User: The target is the cystatin-like cysteine protease inhibitor EPIC1 from Phytophthora.

Target sequence: MTFLRPILALLAATALVTTSAQVDGGYSKKEVTPEDMELLQKAQSNVSAYNSDVTSRICYLKVDSLETQVVSGENYKFHVSGCSVNSDNELGGCANQNCESSKYDIVIYSQSWTNTLEVTSITPVK

Starting antibody Fv, numbered sequentially along each chain: VH: EVQLVESGGGLVQPGGSLRLSCAASEFTLSDYYLSWVRQAPGKGLEWVSVIPDPEEIYYADSVKGRFTISRDSSKNTLYLQMNSLRAEDTAVYYCARMETFGSLEYWGQGTLVTVSS VL: DIQMTQPPSPLFASVGDRVTITCRASQSIGRHLAWYQQKPGKAPKLLIYKASSLQSGVPSRFSGSGSETEFTLTISSLQPDDFATYYCQQLASPPGTFGQGTKVEIK

Modelled complex:
Amino acid sequence: MTFLRPILALLAATALVTTSAQVDGGYSKKEVTPEDMELLQKAQSNVSAYNSDVTSRICYLKVDSLETQVVSGENYKFHVSGCSVNSDNELGGCANQNCESSKYDIVIYSQSWTNTLEVTSITPVK
Amino acid sequence: EVQLVESGGGLVQPGGSLRLSCAASEFTLSDYYLSWVRQAPGKGLEWVSVIPDPEEIYYADSVKGRFTISRDSSKNTLYLQMNSLRAEDTAVYYCARMETFGSLEYWGQGTLVTVSS
Amino acid sequence: DIQMTQPPSPLFASVGDRVTITCRASQSIGRHLAWYQQKPGKAPKLLIYKASSLQSGVPSRFSGSGSETEFTLTISSLQPDDFATYYCQQLASPPGTFGQGTKVEIK
Repeated sequence: MTFLRPILALLAATALVTTSAQVDGGYSKKEVTPEDMELLQKAQSNVSAYNSDVTSRICYLKVDSLETQVVSGENYKFHVSGCSVNSDNELGGCANQNCESSKYDIVIYSQSWTNTLEVTSITPVK
Repeated sequence: EVQLVESGGGLVQPGGSLRLSCAASEFTLSDYYLSWVRQAPGKGLEWVSVIPDPEEIYYADSVKGRFTISRDSSKNTLYLQMNSLRAEDTAVYYCARMETFGSLEYWGQGTLVTVSS
Repeated sequence: DIQMTQPPSPLFASVGDRVTITCRASQSIGRHLAWYQQKPGKAPKLLIYKASSLQSGVPSRFSGSGSETEFTLTISSLQPDDFATYYCQQLASPPGTFGQGTKVEIK
């Protein structure tokens, strides 16, 4: 499957109008698009994209919401329902839809012009 | 094992044109971002261009409007079309494969372009 | 464009020395920095990516540190093979600018 990411990669399109909450460079809520889901799957299912400090291994059942933060690229914080898994080949969307789920925040750094996707944290939340 | 081989360098007059080629082997060129980097004799490295995909191409200001990076997936080859060449474009031109985080792990041997009357 | 500044060449050193090479960015680049080694007539060789991550196959005497605007490449015990020119490159925004290089020469 080939895909084009022309709109996000250019960033020359009209400004992202997500929220007014970017005063401190913090996270802003964003509507989840199919492109965001593809980004999540590409990064989170691929253990080679993980920062060496990230030890959590989960699969996700559902993306509850998304926040983004503009840095020297973009941070994506996905709020997901997902399950702990025991191996790297179970990452990504959950194969077992009946697993015992918890809430997690998955943070992915994206820098399109360098082909960079890195899972920088996976943290359980309440 | 991964190899990049540049060709097409040579002597050209100011205002002239050249097309550099970079043939890739042991990997599929369309799976990676590619870059051109040049080095004037006795000088440092200068980033020239990178092609993440056909609609997201970046050029150094010094070559913008004169140079065009492109690729042909069927030939597994990267190109740099250089027009309106100037004496300051004289350099060894390297192609390189961009890894994650943007670093350049695999480089070709370089091809020399000399722009001189 | 983000400008990268390295110390003037050459840097004179002896085998066994601890050598540090600095690189300063004109604005914050986070950790988006790579280091390269180049010997005359050869293509550059990647040493460090993401400021401090050692590239596979690079000797462990090489290390990188720093973030934001100040970065350091360290060679803990200089070997004969390490006399070369070293470049930093910022990768925070296009164009991916290089420093002017720092040549390490025998004292």

All structures here, and all verdicts on whether a change helps, harms or preserves binding, are computed rather than measured.

The first step is heavy G102P, in CDR-H3, where the glycine grazes the target's Thr114 and Thr116. What happens?

Expert: The predicted effect is strongly negative, and no reliable binding pose emerges. Proline adds bulk and restricts the backbone, either of which could disturb a loop lying this close to the target.

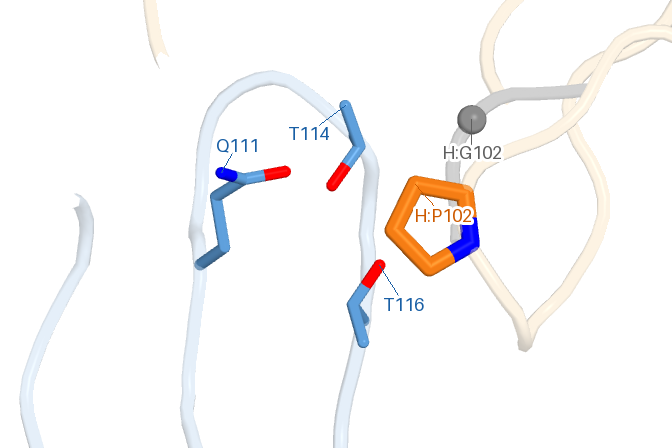
Heavy G102P near target Gln111, Thr114 and Thr116, with the old side chain gray, the new one orange and target residues blue. Only one of the repeated predictions is pictured each time, with dashes for its possible hydrogen bonds; only those that persist from model to model count as bonds in the text.

User: What about heavy E56N and M98A with light H32F? Glu56 hydrogen-bonds to target Ser112, Met98 rests against Thr114, and His32 both packs against and hydrogen-bonds to Tyr109.

Expert: This is a much poorer predicted binder, with no dependable pose. Phenylalanine cannot make histidine's hydrogen bond, alanine offers less packing surface and asparagine has a shorter reach, but their effects cannot be separated.

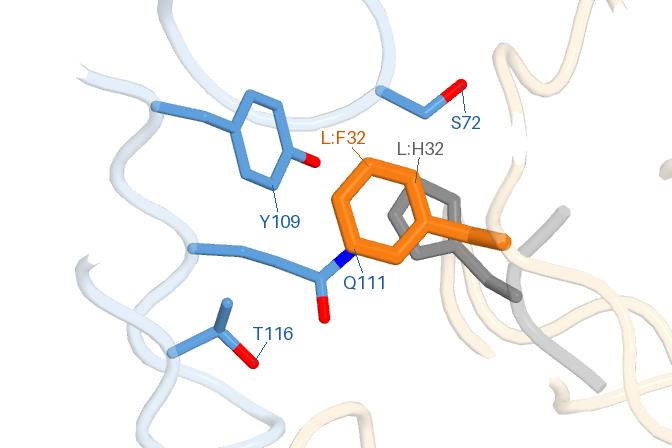
Light H32F beside target Ser72, Tyr109, Gln111 and Thr116.

User: Next come heavy V50P and G102Y with light P94I. Val50 brushes the target's Trp113, Gly102 skims Thr114 and Thr116, and Pro94 packs against Trp113.

Expert: The predicted effect is sharply negative, leaving the pose uncertain. Reshaping the surroundings of Trp113 or crowding CDR-H3 with tyrosine could each be responsible.

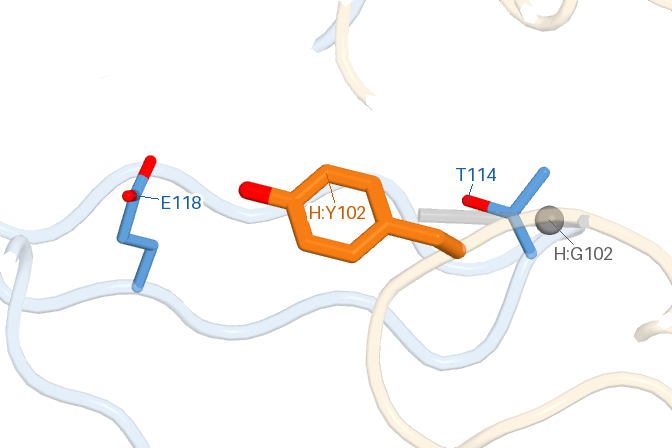
Heavy G102Y near target Thr114 and Glu118, with the variant overlaid on the earlier design's pose.

User: And heavy G102S alone, at that same glycine by the target's Thr114 and Thr116?

Expert: It is a far poorer predicted binder, again without a credible pose. Since even serine is costly, the position probably needs glycine's minimal size or its backbone freedom.

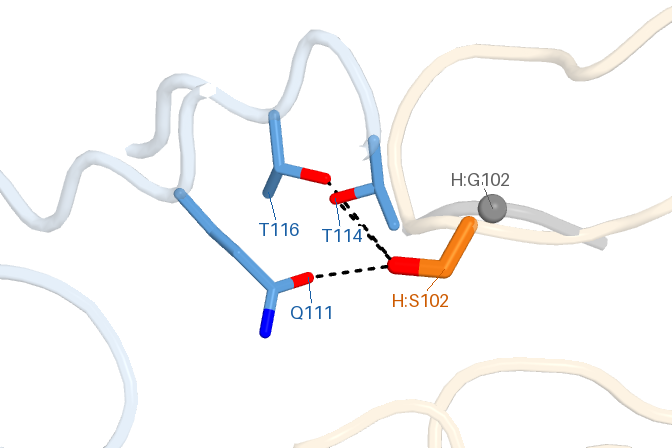
Heavy G102S near target Gln111, Thr114 and Thr116.

User: How do heavy T100P and F101W with light L91S fare? Thr100 lightly touches target residues 114 to 117. Phe101 packs against Thr116 and Glu118, with a backbone hydrogen bond to Thr116. Leu91's backbone bonds to Gln111.

Expert: The predicted effect is positive, so this becomes the current lead. Trp101 keeps the phenylalanine's contacts and also reaches Tyr109, while Pro100 remains peripheral. Ser91 trades the Gln111 bond for packing against Trp113. Heavy Val50 and Met98 now pack against Trp113 too, and light His32 against Gln111, though heavy Glu56 loses its bond to Ser112.

The larger ring may cover the target's strands better, and the smaller serine may let Trp113 settle in, but no single change can be credited.

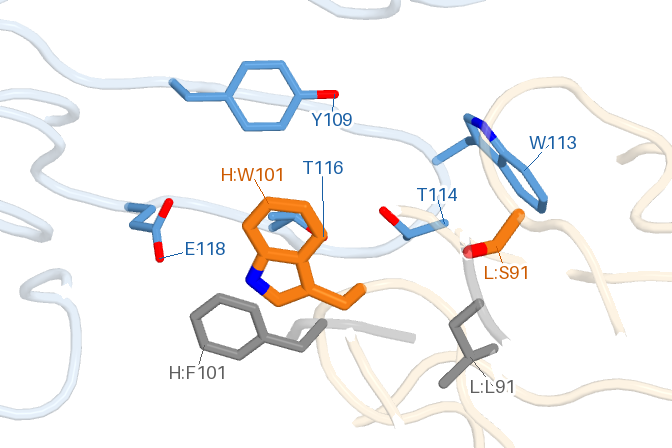
Heavy F101W and light L91S with target Tyr109, Trp113, Thr114, Thr116 and Glu118.

User: What does light A92G do? This CDR-L3 alanine hydrogen-bonds to the target's Gln111 through its backbone.

Expert: It gives a better predicted binder and is carried forward. Gly92 keeps the bond, which needs no side chain, and light His32 gains packing against Thr116. Removing the methyl group may allow a closer fit.

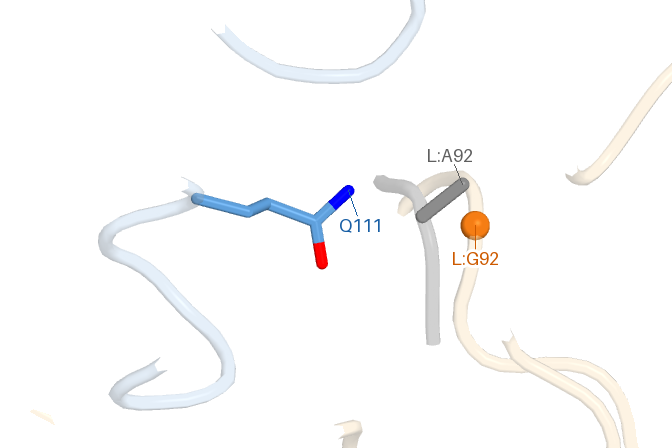
Light A92G beside target Gln111.

User: Take heavy Y58R, in CDR-H2, where the tyrosine lies against the target's Trp113.

Expert: Here the predicted effect is negative. Arg58 finds no lasting contact, and heavy Pro52 also loses its packing against Trp113. A flexible, charged side chain seems a poor substitute for a ring beside that tryptophan.

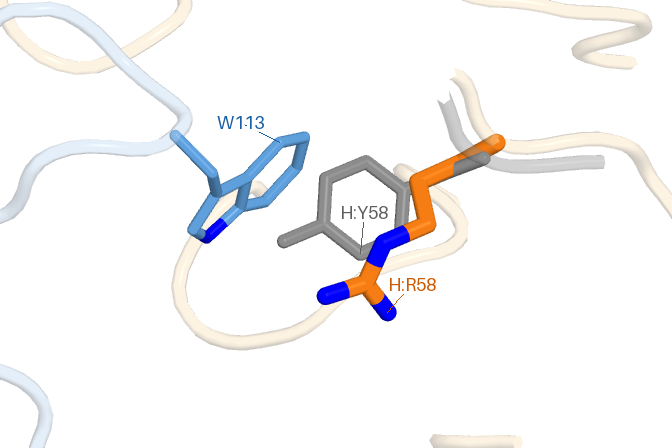
Heavy Y58R beside target Trp113.

User: Suppose the light chain takes S91N, G92A and P95F. Ser91 packs against target Trp113, Gly92's backbone bonds to Gln111, and Pro95 grazes Trp113.

Expert: The result is a much poorer predicted binder that adopts no convincing pose. All three add bulk to CDR-L3, which may crowd it. Restoring alanine undoes an earlier gain, but earlier designs bind with it in the models, so it probably isn't the whole explanation.

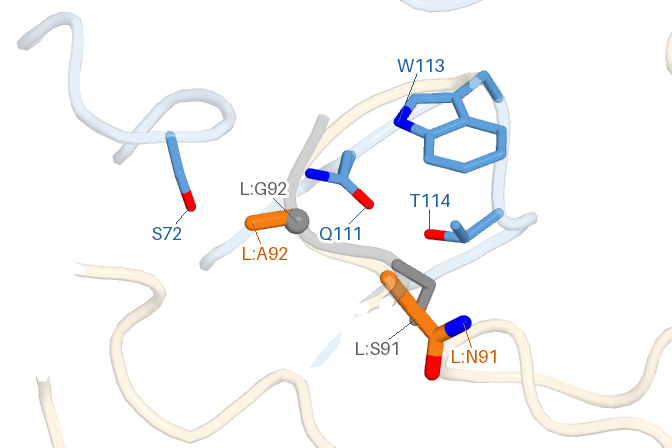
Light S91N and G92A near target Ser72, Gln111, Trp113 and Thr114, with the variant placed on the earlier design's pose.

User: And light G92I by itself, replacing the glycine whose backbone bonds to target Gln111?

Expert: The predicted effect is strongly negative. Ile92 keeps the bond and adds packing against Ser72, but light His32 no longer packs against Gln111 or Thr116, nor heavy Met98 against Trp113. The branched side chain may wedge the surfaces apart, fitting the order here of glycine, then alanine, then isoleucine.

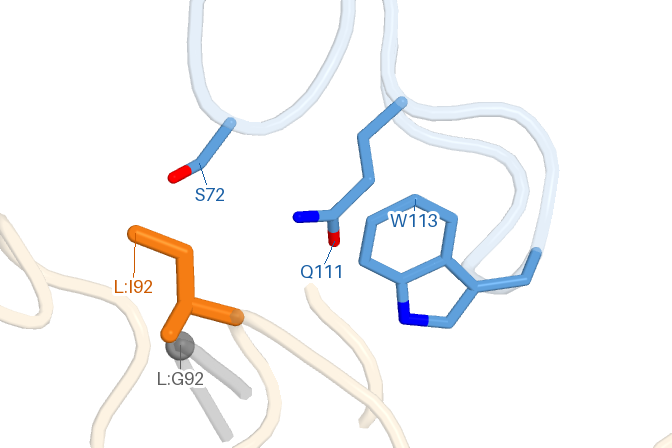
Light G92I with target Ser72, Gln111 and Trp113.

User: Another step combines heavy E56N and E99G with light G92Y. In the current lead, Glu56 only brushes target Ser112 and Trp113, Glu99 skims Thr114, and Gly92 has its Gln111 bond.

Expert: That makes a far poorer predicted binder, with no trustworthy pose. Tyrosine at 92 is a plausible culprit given the isoleucine result, although the heavy changes may contribute.

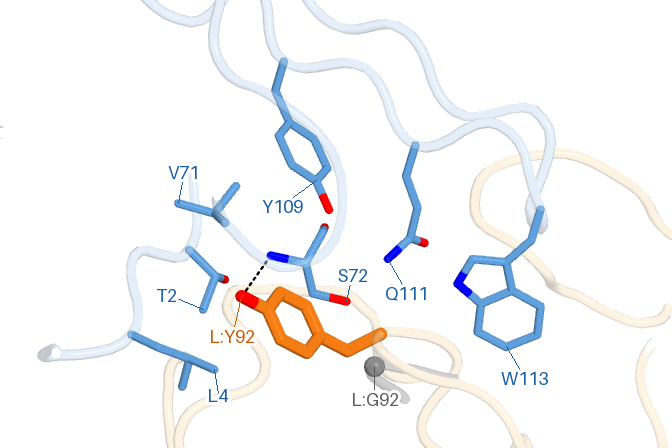
Light G92Y with target residues including Val71, Ser72, Tyr109, Gln111 and Trp113.

User: What of heavy Y58W with light R31Y and S91K? Tyr58 and Ser91 both pack against the target's Trp113, and Arg31 forms a salt bridge with Glu118.

Expert: The predicted effect is heavily negative, and the pose is unresolved. Tyrosine cannot keep the salt bridge, and lysine brings a long, charged side chain next to Trp113. Whether tryptophan alone would suit position 58 stays open.

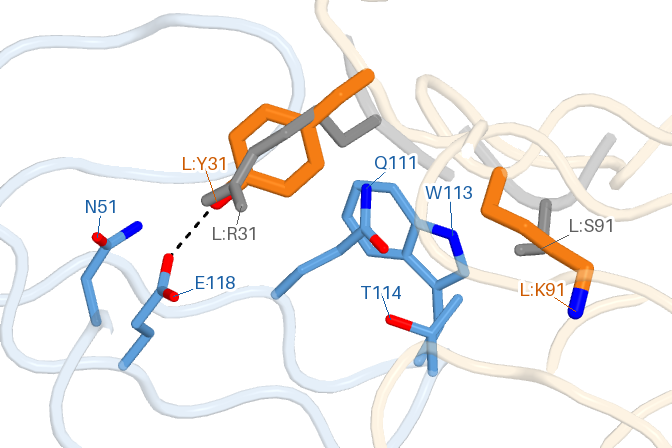
Light S91K and R31Y with target Asn51, Gln111, Trp113, Thr114 and Glu118.

User: Consider heavy W101K and G102N with light S91V. Trp101 covers target Tyr109, Thr116 and Glu118 and bonds to Thr116 through its backbone. Gly102 grazes Thr114, and Ser91 sits against Trp113.

Expert: This is a much poorer predicted binder, lacking any reliable pose. Lysine could in principle pair with Glu118, but it gives up the broad ring. Replacing Gly102 is costly even alone, so the blame cannot be assigned.

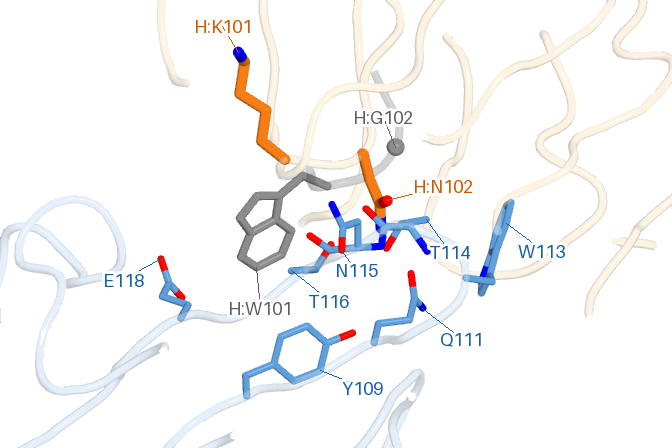
Heavy W101K and G102N facing target Tyr109, Gln111, Trp113 to Thr116 and Glu118, with the variant overlaid on the earlier design's pose.

User: How about heavy Y33F, D53R and Y58P? Tyr33 packs against target Trp113, Thr114 and Asn115, Asp53 brushes Arg5, and Tyr58 lies against Trp113.

Expert: Together their predicted effect is negative. Phe33 preserves the tyrosine's packing, but neither Arg53 nor Pro58 holds a contact, and heavy Pro52 and Met98 lose their packing against Trp113. As with Y58R, losing the ring at 58 may loosen the fit around that tryptophan.

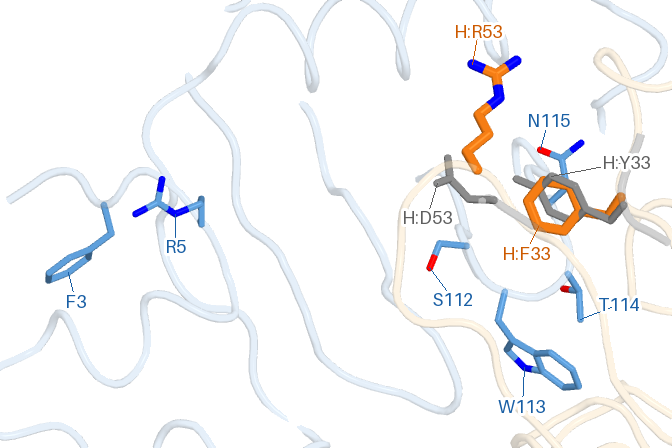
Heavy Y33F and D53R with target Phe3, Arg5 and Ser112 to Asn115.

User: Now heavy R97L with light G30N and S93Y. Arg97 and Gly30 have no stable target contact, and Ser93 just grazes Trp113.

Expert: The design is a better predicted binder and becomes the current lead. Tyr93 packs against Ser72, Asn30 lightly touches Ser72 and Tyr109, and Leu97 stays out of contact. Heavy Glu56 regains its Ser112 bond and packs against Trp113, while heavy Trp101 adds a backbone-to-backbone hydrogen bond with Thr114.

Tyrosine may extend the interface to the Ser72 loop without the crowding suspected at 92. Its share is not isolated, and the contacts don't reveal any role for Leu97.

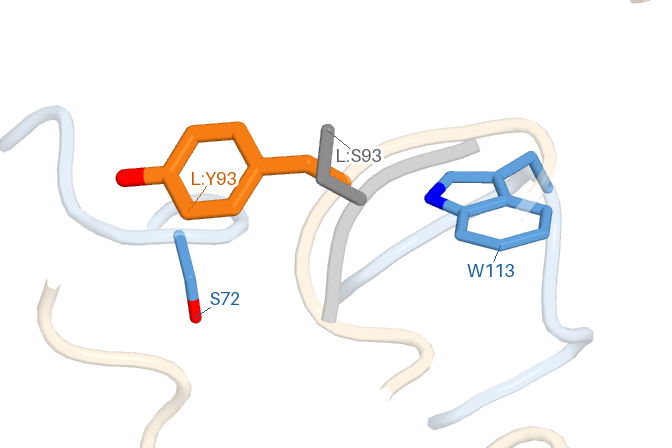
Light S93Y with target Ser72 and Trp113.

User: And light I29V, S91L and G96R? Ile29 brushes target Ser72, Ser91 packs against Trp113, and Gly96 skims Trp113.

Expert: The predicted effect is strongly negative, with no dependable pose. Arginine may overfill the space beside Trp113. Leucine at 91 is accommodated in the starting design, so it is harder to blame on its own.

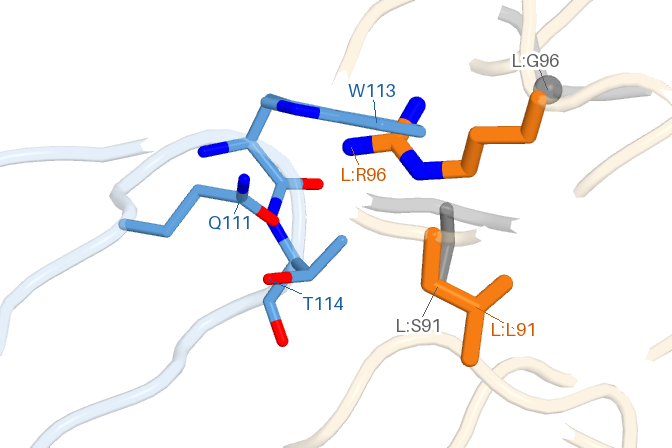
Light S91L and G96R near target Gln111, Trp113 and Thr114, with the variant placed on the earlier design's pose.

User: Which design comes out best overall?

Expert: The one carrying heavy R97L, T100P and F101W with light G30N, L91S, A92G and S93Y. It is a far better predicted binder than the start, and its interface is modelled with confidence.

Final sequence: VH: EVQLVESGGGLVQPGGSLRLSCAASEFTLSDYYLSWVRQAPGKGLEWVSVIPDPEEIYYADSVKGRFTISRDSSKNTLYLQMNSLRAEDTAVYYCALMEPWGSLEYWGQGTLVTVSS VL: DIQMTQPPSPLFASVGDRVTITCRASQSINRHLAWYQQKPGKAPKLLIYKASSLQSGVPSRFSGSGSETEFTLTISSLQPDDFATYYCQQSGYPPGTFGQGTKVEIK

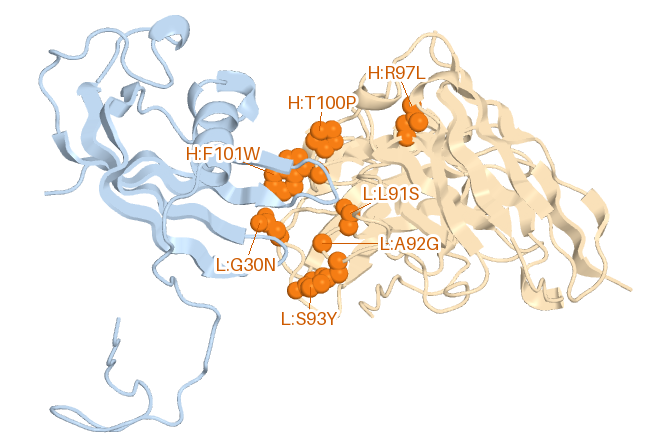
The whole final complex, with the target pale blue, the binder pale orange and side chains that differ from the start as orange spheres.

User: So what does EPIC1 want from a binder?

Expert: The predictions favor enclosing the target's loop residue Trp113 with aromatic and nonpolar side chains: heavy Tyr33, Trp47, Val50, Pro52, Tyr58 and Met98, and light Pro94, alongside a small light Ser91. Heavy Glu56 adds a hydrogen bond to neighboring Ser112.

On the target's strands, they favor a broad ring at heavy 101 across Tyr109, Thr116 and Glu118. Light His32 supplies both packing and hydrogen bonds to Tyr109 and Gln111, and positively charged light Arg31 and Lys50 pair with Glu118. At the edge, the best design places light Tyr93 against Ser72.

Glycine is preferred at heavy 102 and at light 92, whose backbone bonds to Gln111. The clearest things to avoid are added bulk at those two positions and loss of the ring at heavy 58. Larger residues at light 91, 95 and 96 also look risky, though that evidence comes only from combined changes.